The target was the protein component of ribonuclease P from Erysipelothrix sp.

Target sequence: MKKERRIKRADEFQGIIKKRNSELNSKFVIYHVPKQESYARVGVSVGKKLGNAVLRNKVKRQLRMMIQDIYQKSYSFDSVVIVRSKYFKSDYASNKQELNELFDYIEQRRYANAKIK

Starting minibinder: QELSEPGMDAYMDFMYGEQGVDALLESPEAFISYLRSAIRYIEENAEEEGLSEKEVRIIRRLAEKTIRELEQ

The predicted pose of the binder on its target:
Amino acid sequence: MKKERRIKRADEFQGIIKKRNSELNSKFVIYHVPKQESYARVGVSVGKKLGNAVLRNKVKRQLRMMIQDIYQKSYSFDSVVIVRSKYFKSDYASNKQELNELFDYIEQRRYANAKIK
Amino acid sequence: QELSEPGMDAYMDFMYGEQGVDALLESPEAFISYLRSAIRYIEENAEEEGLSEKEVRIIRRLAEKTIRELEQ
């Protein structure tokens, strides 16, 4: 995933989260705001209680691969993706599909009307 | 001083997992309490997390800065 597409600063994470615009499923919570650049940016968090550093780093690598593929489509929002414990109950392909569905749901429900106008 | 990319990833995991976000959105006081708990966890588990003493000091400093800002 390209470096400019990553949200890495704590103040940016907080700013996105504090807008309180979120969508969730059993595996992910996604906080979102309108993108600031021509391209969407994303930050990822795998909370400390979900596992040790080895497991959390594996999950983050998986998410970066998923998002690289998902971002072949254009999205109108920057996001913070927070992993939930049920992520570990499914394989990579199922998790990727559910992540993609949530990104598409956010775009369609929250941002598609702005594009129409 | 800045954290390495893996160190920054760990910092974000400690601060902005689901529990941290819940605390952040609840109140400044709840998030301060959560940050202090996260600092203790990091200090007690640095070796298991693959964090150097320098990285732990940077993480503590970043979290303490946030705490000071919230207390104003």
């Amino acid at each position: 995933m390209k470096k400019e597409r990553r949200i890495k600063r704590a103040d940016e994470f907080q700013g996105i989260i504090k807008k309180r615009n979120s969508e969730l499923n059993s595996k992910f919570v996604i906080y979102h705001v309108p993108k600031q650049e021509s391209y969407a940016r994303v930050g990822v968090s795998v909370g400390k209680k979900l596992g040790n550093a080895v497991l959390r780093n594996k999950v983050k690598r998986q998410l970066r691969m998923m998002i690289q593929d998902i971002y072949q489509k254009s999205y109108s929002f920057d996001s913070v993706v927070i992993v939930r414990s049920k992520y570990f109950k499914s394989d990579y392909a199922s998790n990727k599909q559910e992540l993609n569905e949530l990104f598409d749901y956010i775009e369609q429900r929250r941002y598609a009307n702005a594009k129409i106008k | 001083q800045e954290l390495s990319e893996p160190g920054m990833d760990a910092y974000m995991d400690f601060m902005y997992g689901e529990q941290g976000v819940d605390a952040l959105l609840e109140s400044p006081e709840a998030f301060i309490s959560y940050l202090r708990s996260a600092i203790r966890y990091i200090e007690e588990n640095a070796e298991e997390e693959g964090l150097s003493e320098k990285e732990v000091r940077i993480i503590r400093r970043l979290a303490e800065k946030t705490i000071r800002e919230l207390e104003q």

All structures and binding effects described here were computed rather than measured.

The first variant changed aspartate 9 to glutamate, glutamine 19 to glycine and isoleucine 39 to leucine. For this binder, the edits were predicted to hinder binding, and the starting design remained the incumbent. Glu9, in helix 1, kept the salt bridge to target Arg64 and added one to Lys60, while position 39 made no stable contact either way. Gly19 lost the packing against target Lys49 and may have loosened helix 2, although no edit was isolated.

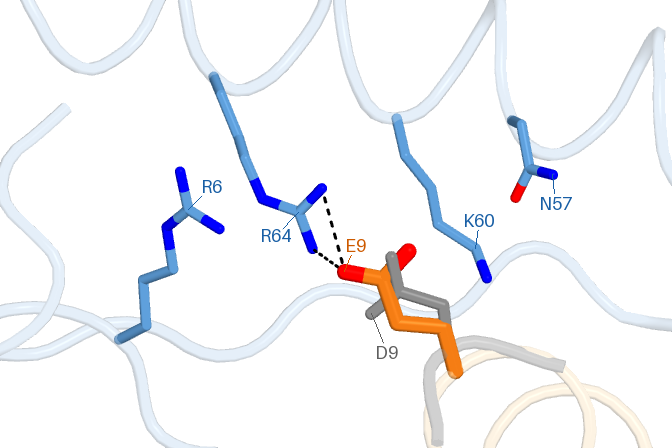
Aspartate 9 to glutamate beside target Arg6, Asn57, Lys60 and Arg64, with the old side chain gray, the new one orange and target residues blue. Here and below, any dashes link polar atoms that lie close in one sampled model; the text goes by what most predictions agree on, which may be fewer bonds.

The next variant combined aspartate 9 to glutamate, aspartate 13 to glutamate and valine 21 to lysine. In comparison to the incumbent, it showed a large loss of predicted affinity and could not be placed reliably. Asp13 had formed salt bridges with target Arg56 and Lys60 and hydrogen-bonded to the backbone of Val46. Val21 had rested on target Ile17, Tyr31 and Ile82, a hydrophobic patch probably ill suited to a charge.

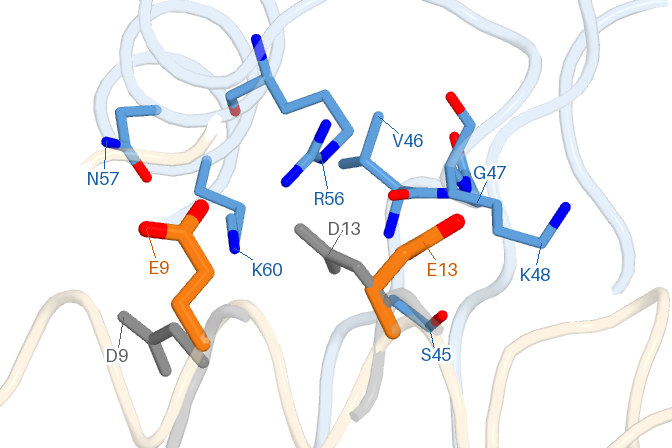
Aspartates 9 and 13 to glutamate, overlaid on the earlier pose near target Val46, Arg56 and Lys60.

With the edit of leucine 25 to glutamate, the modelled interaction was reinforced, and this variant became the incumbent. Leu25, in helix 2, had lain against target Ile17, Arg20 and Tyr31. Glu25 formed a salt bridge with Arg20 and a hydrogen bond with Tyr31, suggesting that this edge of the patch preferred a polar partner. Binder Tyr11 also gained contacts with target Ala10 and Gln14.

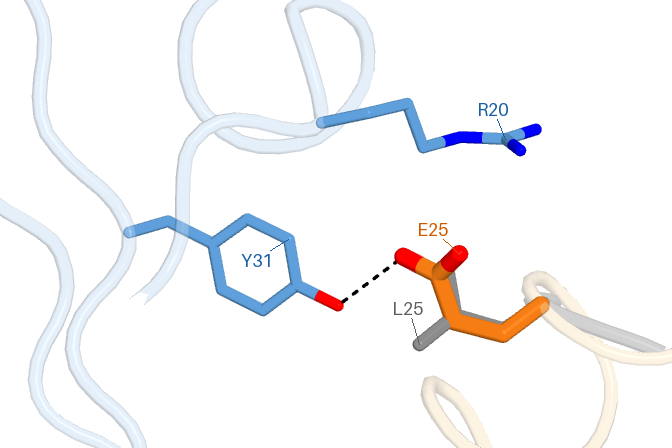
Leucine 25 to glutamate beside target Arg20 and Tyr31, with the old binder overlaid on the new pose.

For methionine 8 to arginine, methionine 12 to phenylalanine and aspartate 13 to glutamate together, the verdict was likely much worse binding. Arg8 gave up the packing on target Lys8, Arg9 and Ala10, perhaps through charge repulsion. Phe12 still touched target Ala10 and Phe13 but lost the backbone hydrogen bond to Ser45, and Glu13 lost the bond to Val46.

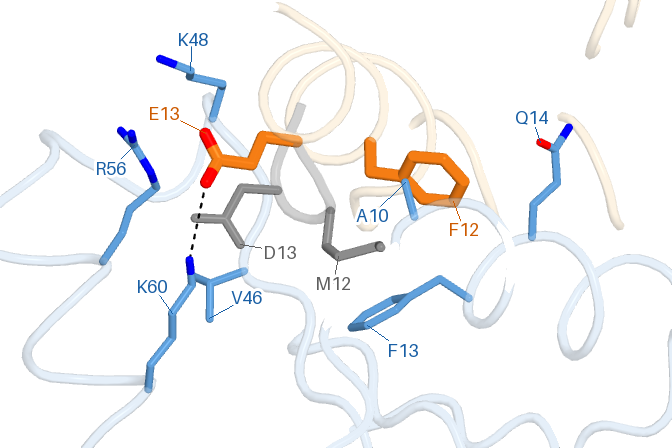
Aspartate 13 to glutamate and methionine 12 to phenylalanine near target Ala10, Phe13, Val46, Arg56 and Lys60.

Changing tyrosine 11 to phenylalanine gave what was probably a better binder, and the edit was carried forward. The ring stayed on target Ala10 and packed against Gln14 instead of hydrogen-bonding to it, while binder Met8 reached target Phe13. Removing the hydroxyl may have let helix 1 seat more closely.

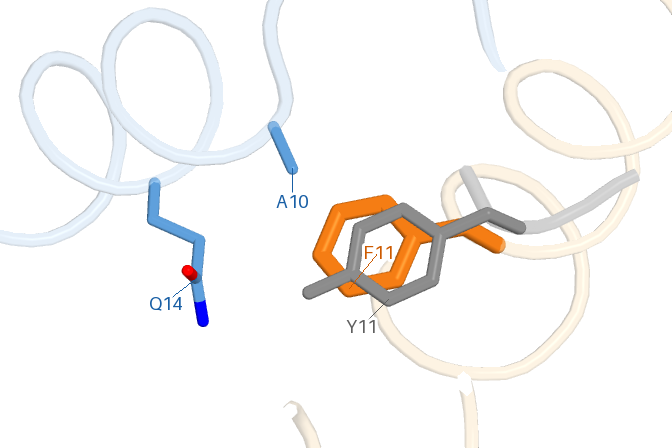
Tyrosine 11 to phenylalanine beside target Ala10 and Gln14.

For the next binder, methionine 8 to tryptophan, aspartate 9 to threonine and tyrosine 16 to serine were predicted to hinder binding severely. No dependable complex emerged. Tyr16 had covered target Phe13, Gln14 and Ile17, a surface that serine was presumably too small to fill, but the added bulk at position 8 or the lost charge at 9 could also have contributed.

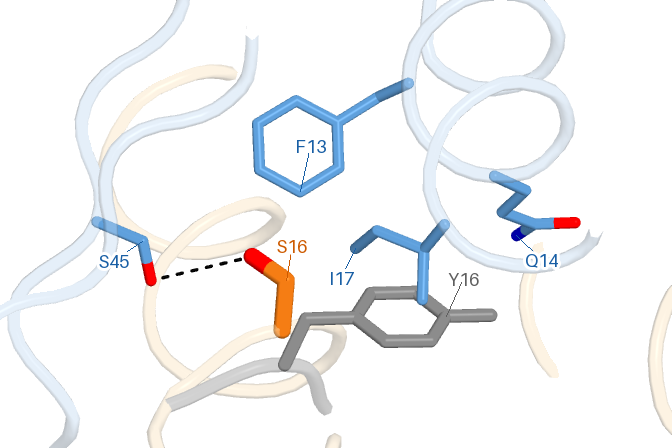
Tyrosine 16 to serine beside target Phe13, Gln14, Ile17 and Ser45.

The binder carrying glutamate 2 to arginine, tyrosine 16 to valine and glutamate 18 to aspartate showed a large loss of computed affinity relative to the incumbent. Arg2 forfeited a salt bridge with target Arg9. Val16 retained hydrophobic contacts but lost the hydrogen bonds to target Gln14 and Ser45. The shorter Asp18 still paired with target Arg84 but no longer reached the Ser85 backbone.

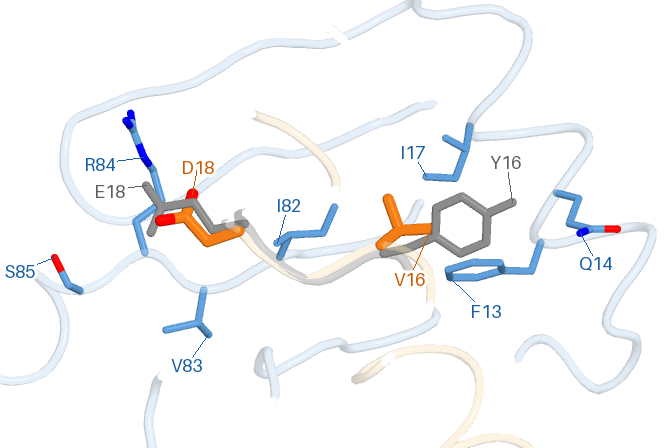
Tyrosine 16 to valine and glutamate 18 to aspartate near target Phe13, Gln14, Ile17, Arg84 and Ser85.

When phenylalanine 11 was changed to leucine, the predicted interaction was undermined. Leu11 only grazed target Ala10 and left Gln14, and binder Asp9 lost its salt bridge to target Lys60. The site appeared to reward a broad aromatic ring over hydrophobicity alone.

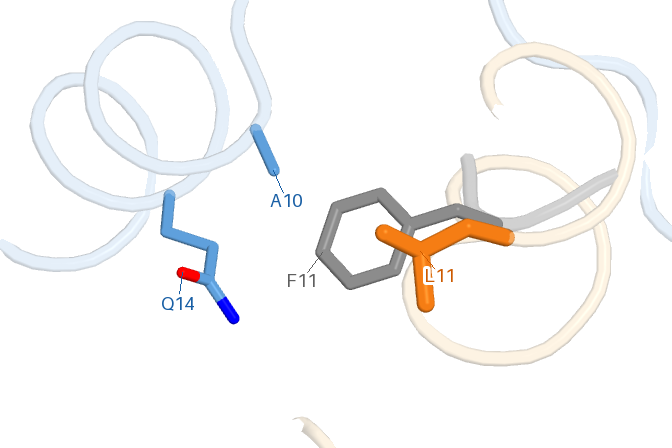
Phenylalanine 11 to leucine beside target Ala10 and Gln14.

Tyrosine 16 to arginine, glutamine 19 to phenylalanine and leucine 24 to phenylalanine came next and, in short, likely made binding far worse. The binding mode was unresolved. Placing a charge where Tyr16 had met target Phe13 and Ile17 was a plausible cause, though the new rings also replaced residues touching target Lys49 and Arg20.

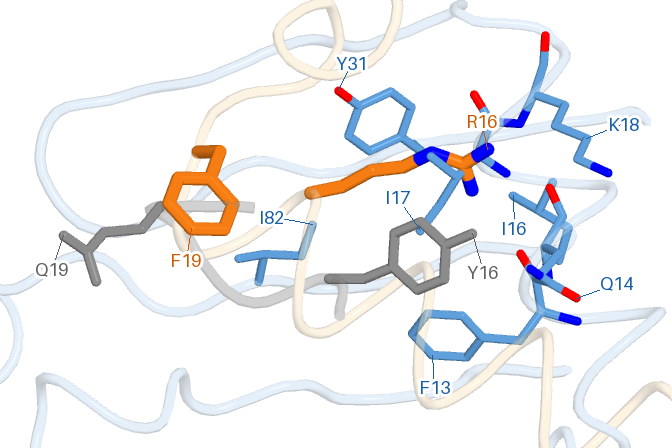
Tyrosine 16 to arginine and glutamine 19 to phenylalanine, overlaid on the earlier pose near target Phe13, Gln14, Ile17 and Tyr31.

The single edit of tyrosine 34 to lysine probably produced a much worse binder, with no reliable placement on the target. Tyr34, in helix 3, had only brushed target Lys48, so its contacts did not explain the result. The ring may have supported the binder's own fold.

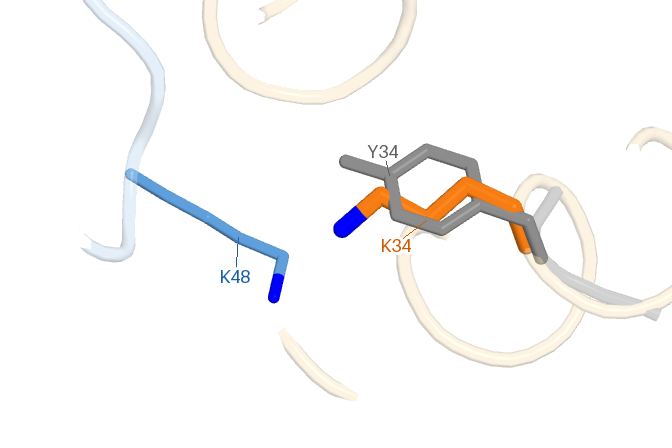
Tyrosine 34 to lysine, overlaid on the earlier pose near target Lys48.

For the following binder, glutamate 48 to arginine was predicted to be roughly binding-neutral, and it was not retained. Glu48 had made only marginal contact with target Ala53, and Arg48 made no lasting contact, consistent with a position outside the main interface.

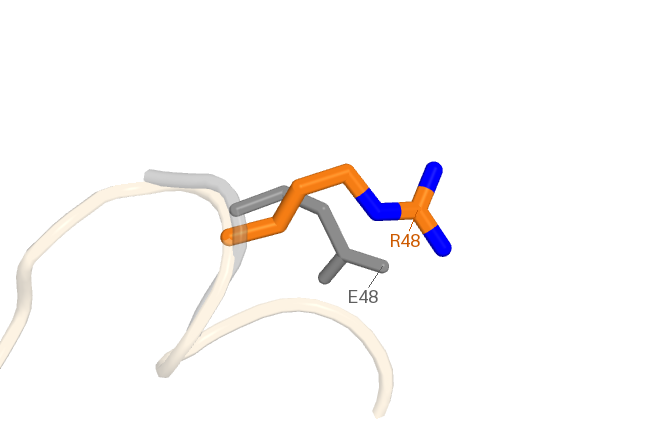
Glutamate 48 to arginine, with no target residue close enough to be drawn.

Compared with the incumbent, the binder carrying methionine 12 to glutamine showed a gain in predicted affinity and replaced it. Gln12 preserved the packing on target Phe13 and the backbone hydrogen bond to Ser45, and added a hydrogen bond to Lys60. A similarly long side chain with a polar tip seemed to suit this boundary between aromatic and charged surface.

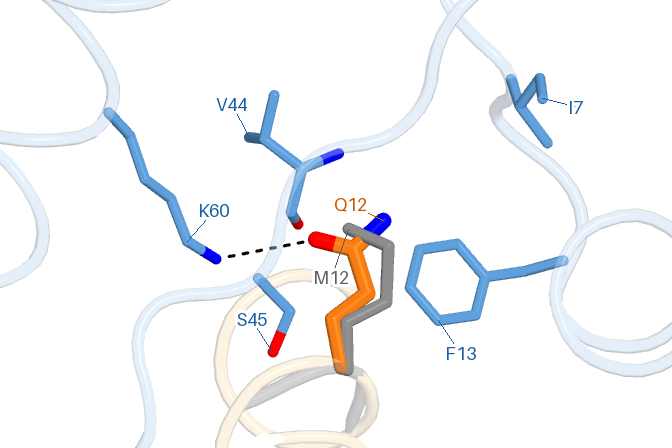
Methionine 12 to glutamine beside target Ile7, Phe13, Val44, Ser45 and Lys60.

After the edit of glycine 17 to serine, the modelled interaction was weakened. Gly17, in the loop following helix 1, had hydrogen-bonded through its backbone to target Ser45. Ser17 lost that bond and only skimmed target Ser45, Gly47 and Ile82, suggesting that even a small side chain disturbed the close approach.

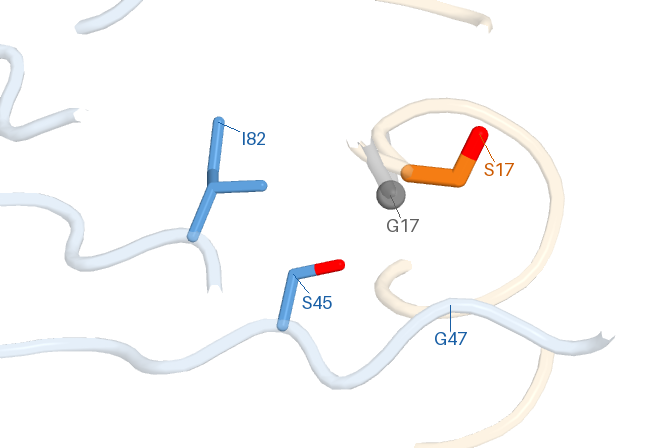
Glycine 17 to serine beside target Ser45, Gly47 and Ile82.

The finding for threonine 66 to leucine was likely worse binding. Thr66, in helix 4, had hydrogen-bonded to target Gln14. Leucine had no hydroxyl to offer and made only slight contact with target Gln14 and Lys18.

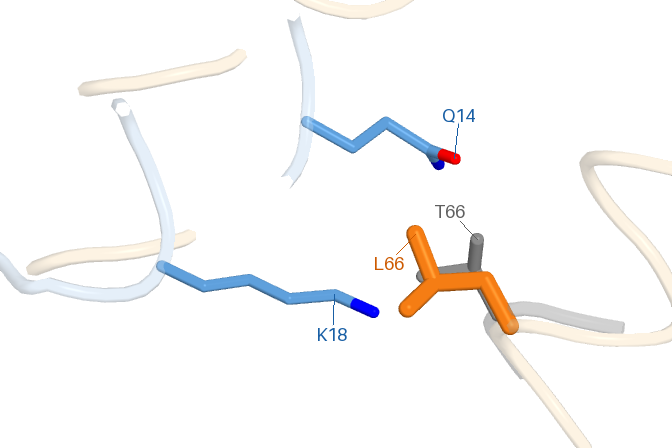
Threonine 66 to leucine beside target Gln14 and Lys18.

Changing glycine 17 to glutamine gave what was probably a far worse binder. Gln17 packed on target Gly47 and hydrogen-bonded to the Lys48 backbone, but the Ser45 bond again disappeared, as did the bond from binder Glu18 to target Ser85. The new contacts apparently could not replace glycine's close fit.

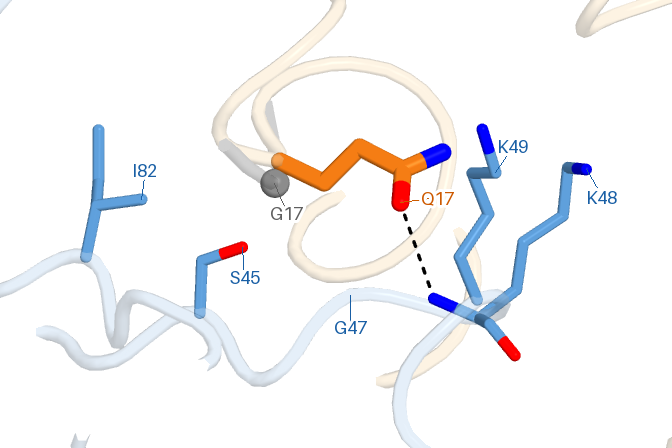
Glycine 17 to glutamine beside target Ser45, Gly47, Lys48, Lys49 and Ile82.

For the next binder, aspartate 9 to asparagine, glutamine 19 to glutamate and tyrosine 41 to histidine were predicted to help binding, and all were carried forward. Asn9 exchanged a salt bridge with target Lys60 for hydrogen bonds to Asn57 and Lys60. Glu19 added a salt bridge to its packing on target Lys49, and His41, in helix 3, added a hydrogen bond to target Lys48. Each suited this basic surface, but their separate contributions were unknown.

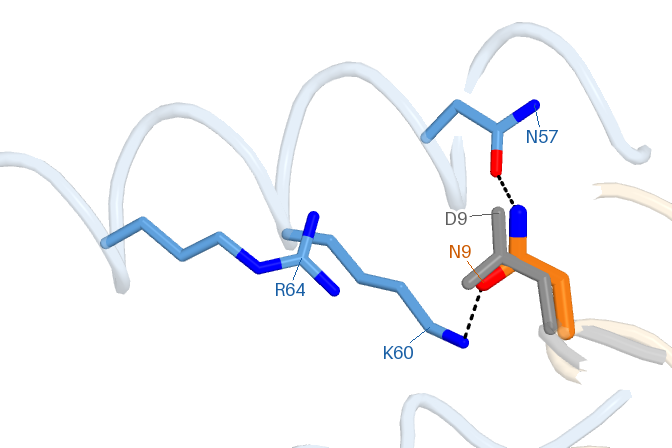
Aspartate 9 to asparagine beside target Asn57, Lys60 and Arg64.

Against the new incumbent, the binder carrying only aspartate 13 to glutamate showed a large loss of predicted affinity. Glu13 kept the salt bridges to target Arg56 and Lys60 but lost the hydrogen bond to the Val46 backbone, and binder Asn9 lost its bond to target Asn57. With charge unchanged, the extra methylene appeared to spoil a precise fit, which may also have affected both earlier variants containing this edit.

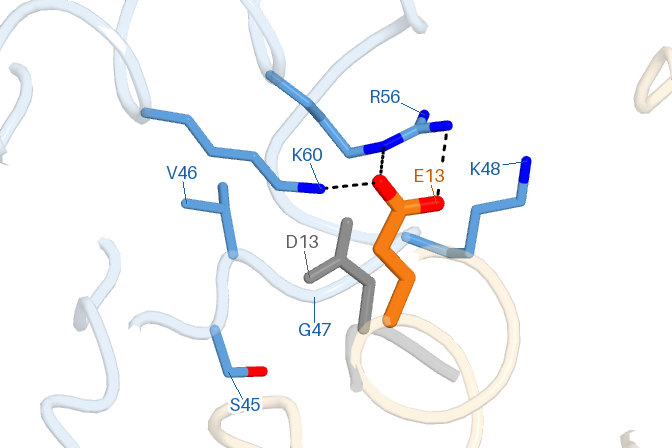
Aspartate 13 to glutamate beside target Val46, Gly47, Lys48, Arg56 and Lys60.

With glutamate 5 to aspartate, aspartate 13 to arginine and glutamate 49 to arginine, the computed interaction was severely undermined, and no trustworthy complex was obtained. Glu5 had paired with target Arg6, and both Asp13 and Glu49 with target Arg56. The two charge reversals probably turned attraction into repulsion.

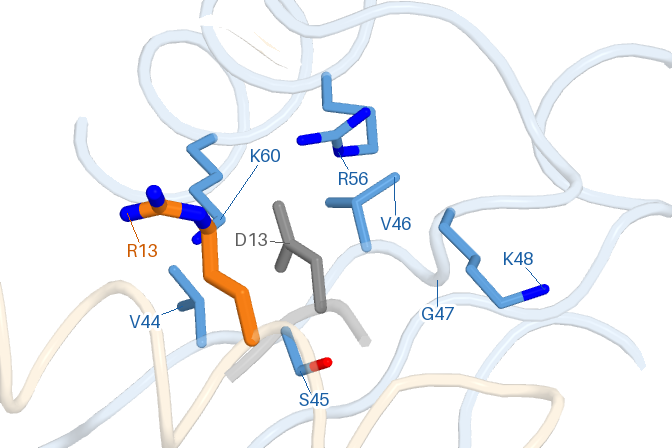
Aspartate 13 to arginine, overlaid on the earlier pose near target Val46, Lys48, Arg56 and Lys60.

The best design overall carried Asn9, Phe11, Gln12, Glu19, Glu25 and His41. It was predicted to bind far better than the starting design, with a confidently modelled interface.

Final sequence: QELSEPGMNAFQDFMYGEEGVDALEESPEAFISYLRSAIRHIEENAEEEGLSEKEVRIIRRLAEKTIRELEQ

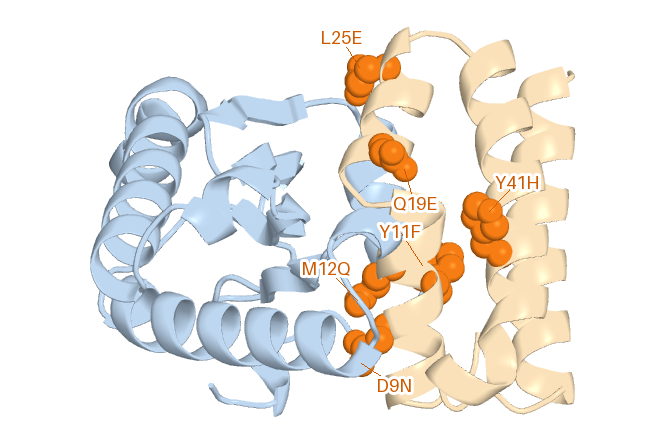
The final complex, with the target pale blue, the binder pale orange and side chains that differ from the start as orange spheres.

The predictions favored an interface built on helix 1 and the following loop: a short acidic Asp13 fitted against target Val46, Arg56 and Lys60, Gly17 close to target Ser45, an aromatic Phe11 over target Ala10 and Gln14, and a polar-tipped Gln12 reaching target Lys60. Tyr16 and Val21 covered the hydrophobic patch and appeared worth keeping, though neither was edited alone. Around this core, the models favored acidic or hydrogen-bonding side chains, namely Glu25, Thr66 and, as a group, Asn9, Glu19 and His41. They disfavored a longer residue at 13, the side chains tried at 17, leucine at 11 or 66, lysine in place of Tyr34, and combinations that brought positive charge into the interface.